Substitutions in a nanobody against primosomal replication protein N

The target was primosomal replication protein N from Betaproteobacteria: MNAVALHGELTEVEPLRHTPAGIPLLRFKLQHRSQQNEAGFKRQVECEMGAVAMGEVAVRLARLKAGQTVTVSGFLNRRNRMSRQVILHATEAETTKDDSHGDGETGQVRR

The starting binder was this nanobody, numbered sequentially rather than by an antibody scheme: EVQLVESGGGLVQPGGSLTLSCAASGFTVSDNLMAWYRQAPGKKRELVAGIFWDGNIFYADSVKGRFTISRDNAKNSVYLQMNSLRAEDTAVYYCAAYVVFGPRLRVKLYWGQGTLVTVSS

The two are predicted to dock like this:
């Protein structure tokens, strides 16, 4: 099992680009803040996670503004074969807006 | 219902020109990421050109200076002007759209049926 969900603000969103195969690719960072219980103690947690998204998720995240709050889920992998740093591969993203689900949409959204 | 319909493919001599068209319905072209891809026999589908919702344009290195992507909002259509065609441009060309839905900005990828371009003497 390699499954991670992280809630935070979009920061340092790079320009949308494409892989050699033509798949949209977006690199970004999530700024996370929370309070966690660890071994009976409350801890203030603040971290920044580097992330990447591909395809539909990349296009979706690229349309959001920096500073917008999202929850991304996906898996961890090395940044590259030469790195010990990990990044989050976002396979799903959800906004934290109050709005109802838009399950009746016919395919037009203005940003 | 989202639909993408390509047209304009055909047989052309090396050095010639063609204009491909993609008529879209079910969404607004200018609000979404539109792209052209191509697939030659026995090869993987590859990106050719794209136009973002903000008007920014990108091209594959192999077509820069020869191909021009454009859109016409009144006709809800995207075009690929192909000049100085070469044998290696022979492929089925696909219109693609990353269409945005709903207030949560969900995205889905749609493909057209493809149009064949053959560059041969």
């Amino acid at each position: 099992m390699n499954a991670v969900a992280l809630h935070g603000e979009l920061t340092e969103v790079e320009p949308l680009r494409h892989t050699p195969a033509g798949i949209p690719l977006l690199r970004f960072k999530l700024q996370h803040r929370s309070q966690q219980n660890e071994a009976g103690f409350k801890r203030q947690v603040e971290c920044e996670m580097g992330a990447v998204a591909m395809g539909e998720v990349a296009v979706r995240l690229a349309r959001l503004k920096a500073g917008q709050t999202v929850t991304v889920s996906g898996f961890l992998n090395r940044r590259n074969r030469m790195s010990r740093q990990v990044i989050l591969h976002a396979t799903e993203a959800e906004t934290t807006k109050d709005d109802s689900h838009g399950d009746g949409e016919t395919g037009q959204v203005r940003r | 219902e989202v639909q993408l319909v390509e047209s304009g493919g055909g047989l052309v001599q090396p050095g010639g020109s063609l204009t491909l068209s993609c008529a879209a319905s079910g969404f607004t072209v200018s609000d979404n990421l539109m792209a052209w891809y191509r697939q030659a026999p026995g090869k993987k589908r590859e990106l050719v050109a794209g136009i973002f919702w903000d008007g920014n344009i990108f091209y594959a290195d192999s077509v820069k200076g020869r191909f021009t992507i454009s859109r016409d909002n009144a006709k809800n259509s995207v075009y690929l002007q192909m000049n100085s065609l070469r044998a290696e441009d022979t492929a089925v060309y696909y219109c693609a759209a990353y269409v945005v839905f709903g207030p949560r900005l969900r995205v889905k990828l749609y493909w057209g049926q493809g149009t064949l371009v053959t560059v041969s003497s």

Every structure and outcome here came from computer predictions of the complex, and none was measured.

The first variant made Leu105Trp in the binder's CDR3 loop, where the leucine's backbone hydrogen-bonded to target Arg60. The substitution left a weaker predicted binder. The variant could not be placed on the target with confidence, so there were no new contacts to inspect, though the bulky indole may have been hard to fit beside the target's helix. The starting design remained the template.

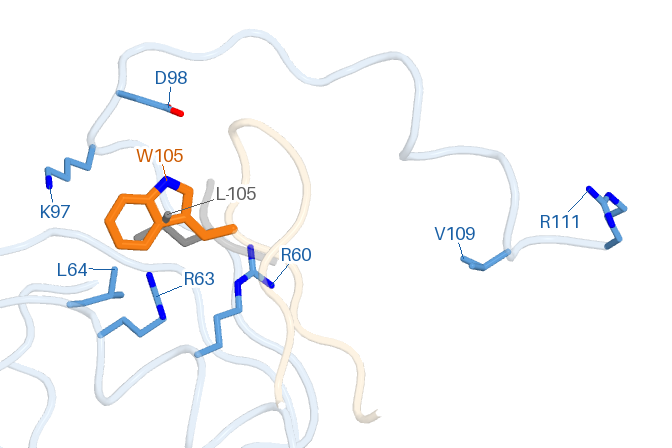
Leu105Trp near target Arg60, Arg63 and Leu64, with the old side chain in gray, the new one in orange and target residues in blue. In every panel, a dashed line is a polar contact in that particular model; the text goes by what most predictions agree on, which may be fewer bonds.

Next came Asn32Asp in CDR1 with Phe52Asp in CDR2. Asn32 had grazed target Arg63, while Phe52 lay against target Leu16 and His18. With both substitutions, predicted binding went up. Asp32 formed a salt bridge with Arg63, Asp52 had no lasting contact, and binder Arg104 now leaned on target Asp98. Extra negative charge may have suited this arginine-bearing surface, but neither substitution was tested alone. This variant became the template.

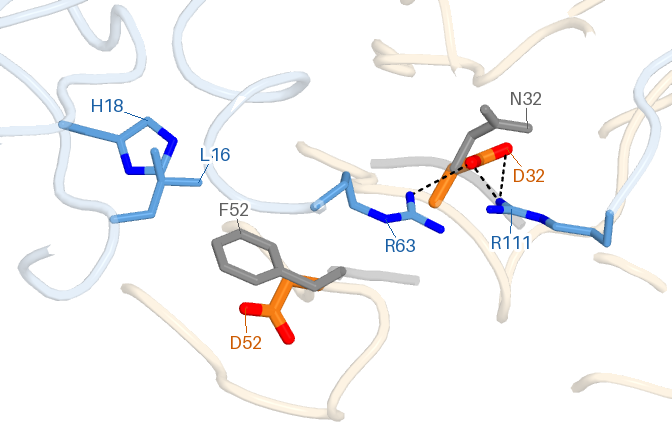
Asn32Asp and Phe52Asp with target Leu16, His18 and Arg63.

Tyr98Leu and Arg106Lys were then combined in CDR3. Tyr98 had rested on target Pro24, Gly55, Glu56 and Val59, whereas Arg106 only brushed target Arg60. The variant was predicted to be a far worse binder than the template, and no reliable pose emerged. Losing the broad aromatic ring seemed the likelier cause, since lysine preserved the charge at 106, but the two effects could not be separated.

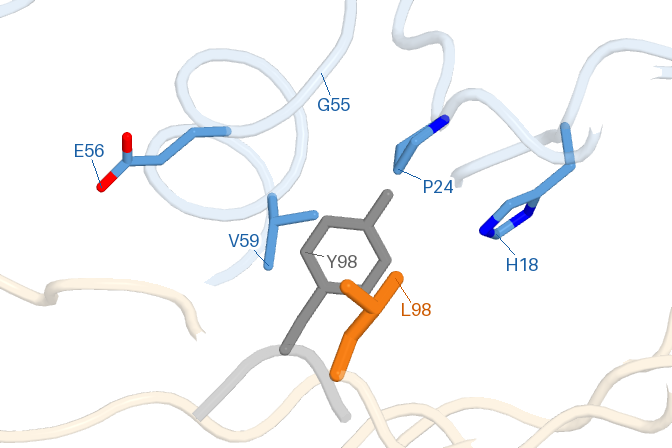
Tyr98Leu with target Pro24, Gly55, Glu56 and Val59.

Another CDR3 variant paired Arg104Lys with Leu109Lys. Arg104 had touched target Asp98 and made a backbone hydrogen bond to target Arg60; Leu109 had met target Glu56 through both packing and a backbone hydrogen bond. The modelled grip was looser than before. Lys104 retained the arginine's contacts, while Lys109 kept the hydrogen bond but lost the packing. That loss may have mattered more than any attraction between lysine and glutamate.

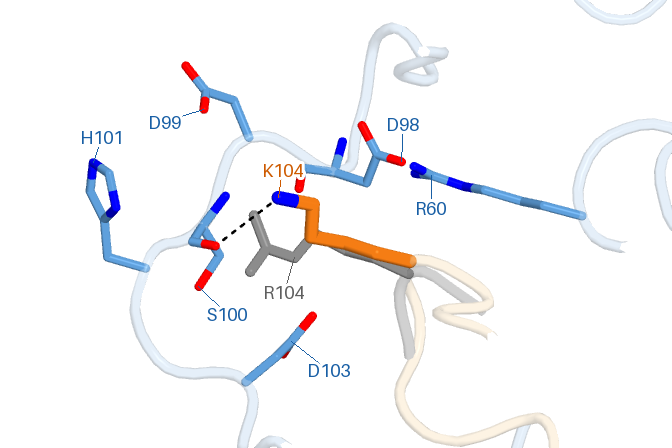
Arg104Lys with target Arg60 and Asp98.

Gly26Ala in CDR1 came with Val107Arg in CDR3. Gly26 had scarcely reached target Gly107, while the binder's Val107 nestled among target Glu56, Val59 and Arg60. The pair left a much weaker binder in the prediction, with no dependable placement. A long, charged side chain probably fitted poorly in the valine's spot beside Arg60, although the alanine may also have contributed.

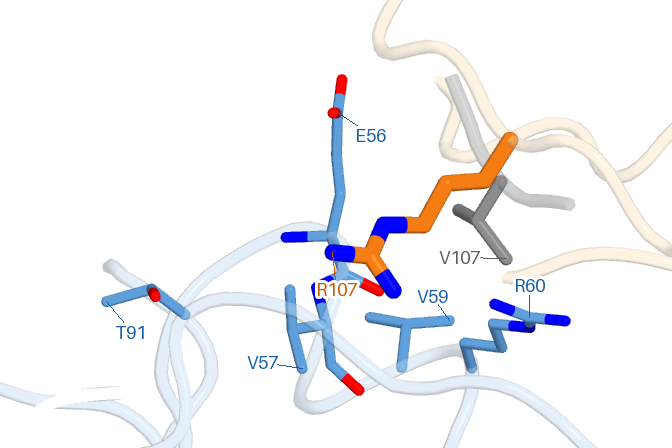
Val107Arg laid onto the earlier design's pose, with target Glu56, Val59 and Arg60.

Phe58Tyr added a hydroxyl to a CDR2 ring that lay against target His18. Computed binding went up. The tyrosine still rested on His18, and the binder's pose shifted. A more polar ring may have suited the histidine's surroundings, but no new contact explained the gain. Tyr58 joined Asp32 and Asp52 in the template.

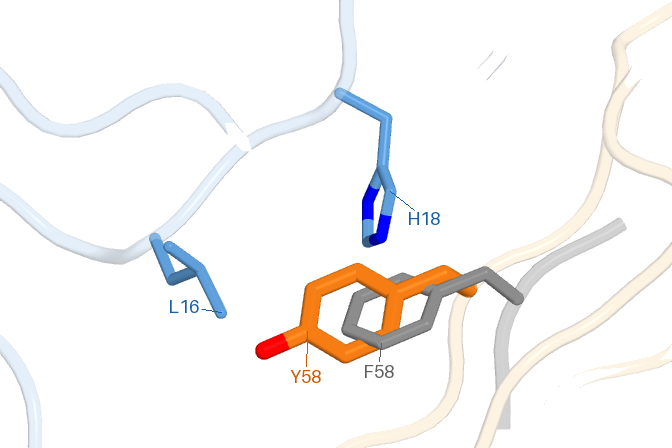
Phe58Tyr with target Leu16 and His18.

Val107Ala shortened the side chain seated among target Glu56, Val59 and Arg60. This variant was predicted to bind far worse than the template, and its position on the target became uncertain. As a lone substitution, it suggested that the valine's branched, nonpolar side chain filled space against the helix that alanine could not.

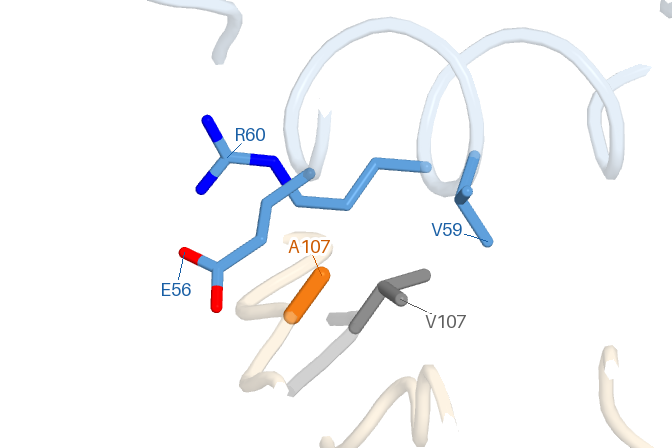
Val107Ala with target Glu56, Val59 and Arg60.

Trp53Asp in CDR2 was tried with Leu109Lys. Trp53 had covered target Val59, Ala62 and Arg63, and Leu109 still packed against and hydrogen-bonded to target Glu56. The predicted grip was far looser than before, and no trustworthy complex resulted. Aspartate presumably could not replace the indole's wide contact with the helix, even with an arginine nearby. However, Leu109Lys had already appeared in a poorer variant and may have shared the blame.

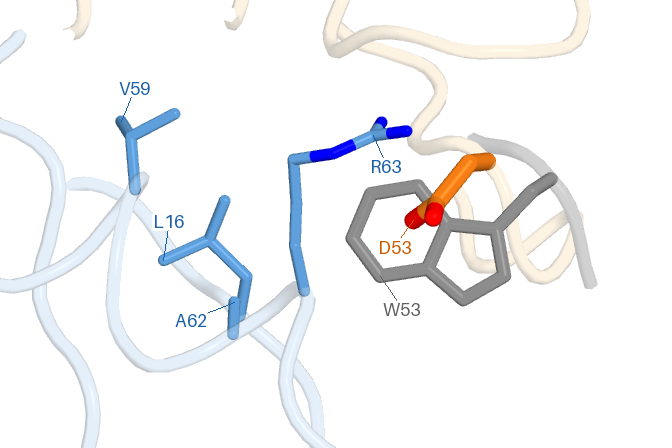
Trp53Asp with target Val59, Ala62 and Arg63.

Tyr98Trp and Arg106Tyr replaced the ring lying on target Pro24, Gly55, Glu56 and Val59 and the arginine skimming target Arg60. They left a weaker predicted binder. Trp98 touched the same residues as the tyrosine, and Tyr106 found no consistent partner. The pose moved, and binder Arg104 gained a salt bridge to target Asp98, but the backbone hydrogen bonds from binder Leu105 to target Arg60 and from binder Leu109 to target Glu56 disappeared. Either substitution may have nudged CDR3 out of alignment with the helix.

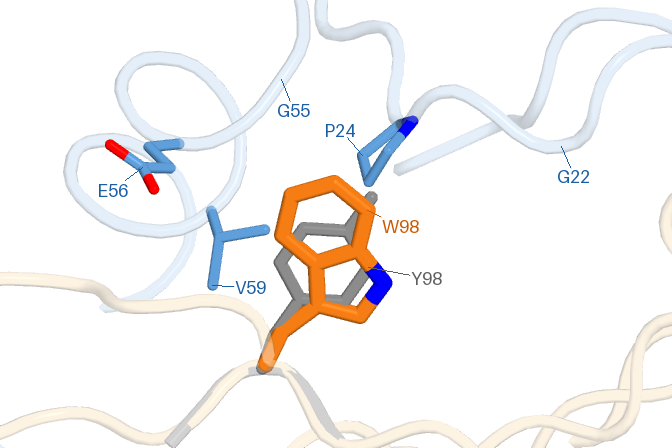
Tyr98Trp with target Pro24, Gly55, Glu56 and Val59, the old binder laid onto the new pose.

Arg104Glu was paired with Lys108His. Arg104 had bonded through its backbone to target Arg60, and Lys108 had made glancing contact with target Glu56. Predicted binding went down sharply, leaving no clear pose. Making CDR3 less positive may have been unfavorable near target Glu56 and Asp98, though no contacts were available to confirm this.

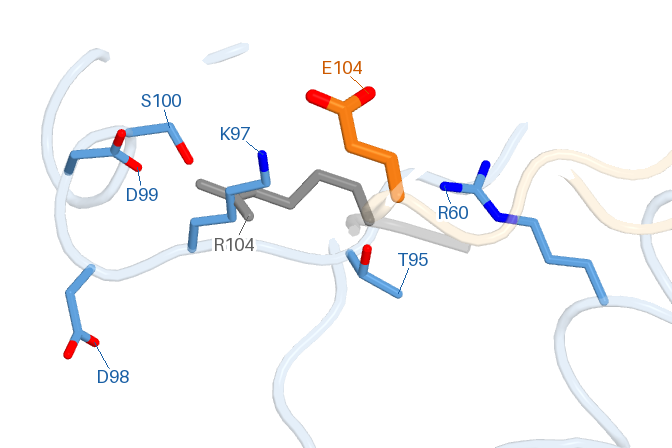
Arg104Glu with target Arg60, Asp98 and Asp99.

Phe101Glu and Arg106Gly also altered CDR3. Phe101 had no regular target partner, and Arg106 only just reached target Arg60. The variant was modelled as a far worse binder than the template and could not be positioned reliably. The old contacts did not explain so large a drop. Perhaps these residues helped shape the loop, which a flexible glycine could have unsettled.

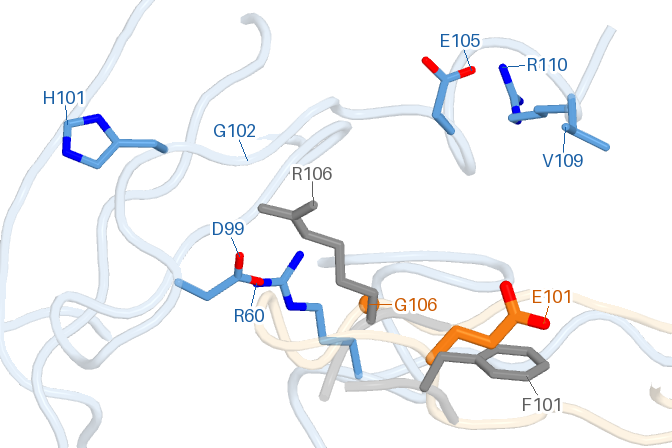
Phe101Glu and Arg106Gly with target Arg60, Asp99 and His101.

Arg106Glu on its own reversed the charge of the residue at the fringe of target Arg60. The computed grip was looser than before. The pose shifted, and Glu106 made only the same faint contact, with no salt bridge. An opposite charge near Arg60 was apparently not enough to replace whatever the arginine did for the loop.

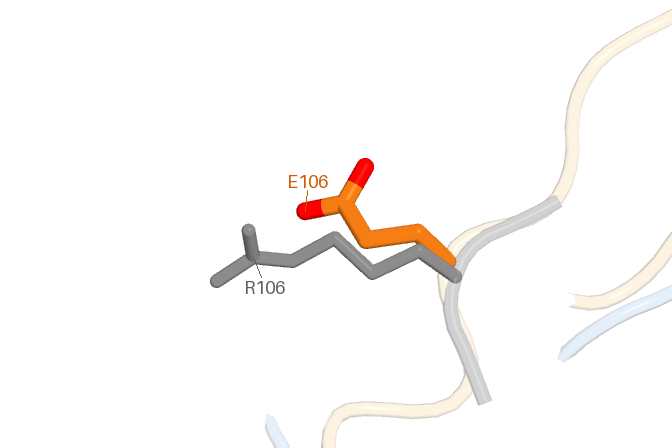
Arg106Glu, the old binder laid onto the new pose, with no target residue close enough to be drawn.

Lys108Tyr exchanged the CDR3 lysine that lightly touched target Glu56 for an aromatic residue. It left a weaker predicted binder. The tyrosine touched Glu56 just as lightly, so the contacts offered no explanation, though a longer-range attraction to the glutamate may have been lost.

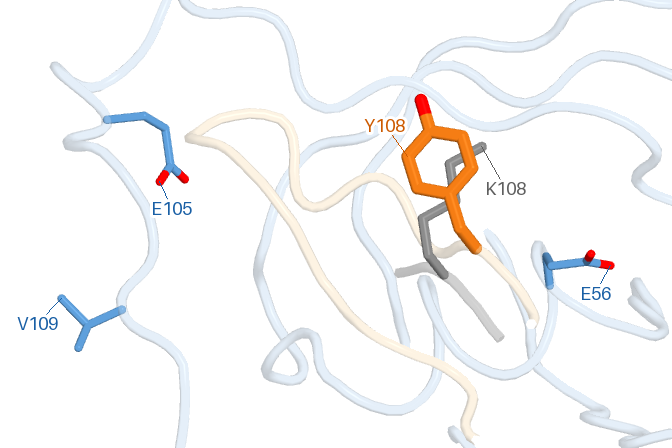
Lys108Tyr with target Glu56, Glu105 and Val109.

Asp32Gly in CDR1 was combined with Asp54Glu in CDR2. Asp32 had held the salt bridge to target Arg63, while Asp54 had no stable contact. Predicted binding went up. Neither new residue engaged the target steadily, but the pose changed and binder Leu33 settled against target Pro24. Glycine may have let CDR1 adjust, although Glu54 could also have helped. The salt bridge was evidently dispensable here, and both substitutions entered the template.

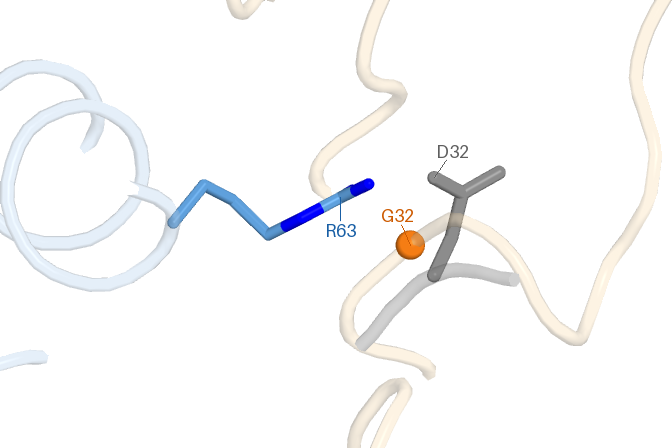
Asp32Gly with target Arg63.

Asp31Glu lengthened a CDR1 residue whose backbone hydrogen-bonded to target Arg63. The variant was predicted to be about as good a binder as the template. Glu31 kept the bond, plausibly because a backbone contact depends little on side-chain length. The template retained Asp31.

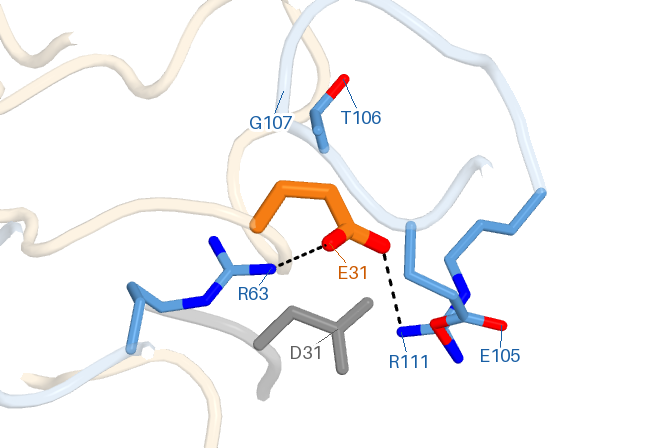
Asp31Glu with target Arg63, Glu105 and Arg111.

Tyr58Ser removed the CDR2 ring resting on target His18. Modelled binding went down. Serine hardly reached the histidine, which suggested that a hydroxyl was no substitute for the ring carrying it. Tyr58 stayed.

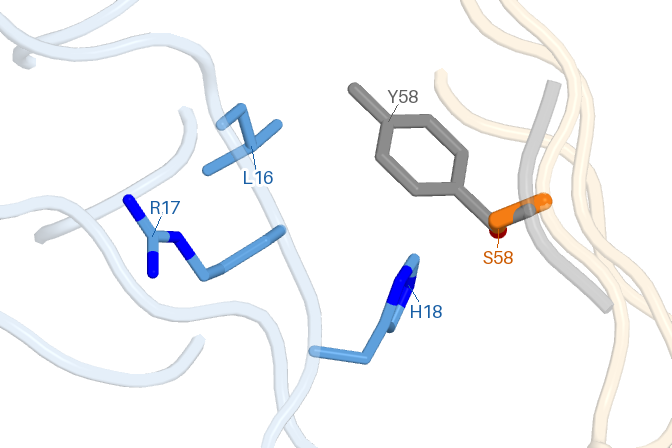
Tyr58Ser with target Leu16, Arg17 and His18.

The best design overall differed from the start by Asn32Gly, Phe52Asp, Asp54Glu and Phe58Tyr. It had a confidently modelled interface and was predicted to bind far better than the starting nanobody.

Its sequence was: EVQLVESGGGLVQPGGSLTLSCAASGFTVSDGLMAWYRQAPGKKRELVAGIDWEGNIYYADSVKGRFTISRDNAKNSVYLQMNSLRAEDTAVYYCAAYVVFGPRLRVKLYWGQGTLVTVSS

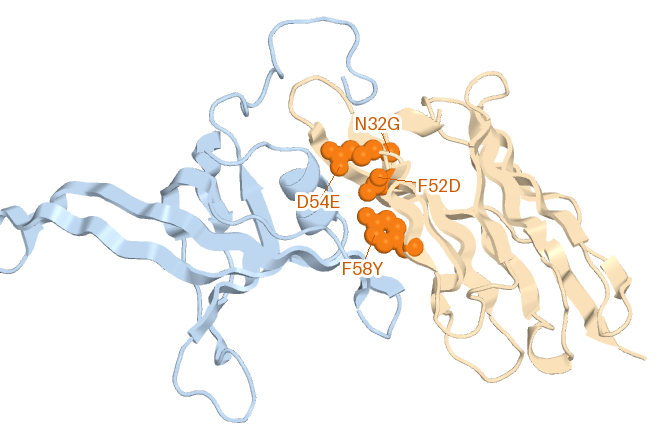
The whole final complex, with the target in pale blue, the binder in pale orange and the side chains that differ from the start as orange spheres.

Taken together, the predictions favored a binder that covered the target's helical surface from Glu56 to Arg63 with aromatic and nonpolar side chains. Binder Val107 had the clearest support, while the case for Trp53, Tyr98 and Leu109 rested on their contacts and on paired substitutions. Backbone hydrogen bonds from binder positions 31, 104, 105 and 109 ran along the same surface, and position 31 accepted either acidic residue. Beside the helix, target His18 was best served by an aromatic ring at binder position 58, with tyrosine ahead of phenylalanine and serine. Binder Leu33, Tyr37, Leu47 and Val100 also made contacts but were never varied.

The predictions disfavored shrinking Val107 or removing the ring at 58, and they went against every variant that altered CDR3, even at the lightly touching Arg106 and Lys108. A new salt bridge was no guarantee of improvement. What they favored was keeping CDR3 and Trp53 intact while adjusting the surrounding positions in CDR1 and CDR2.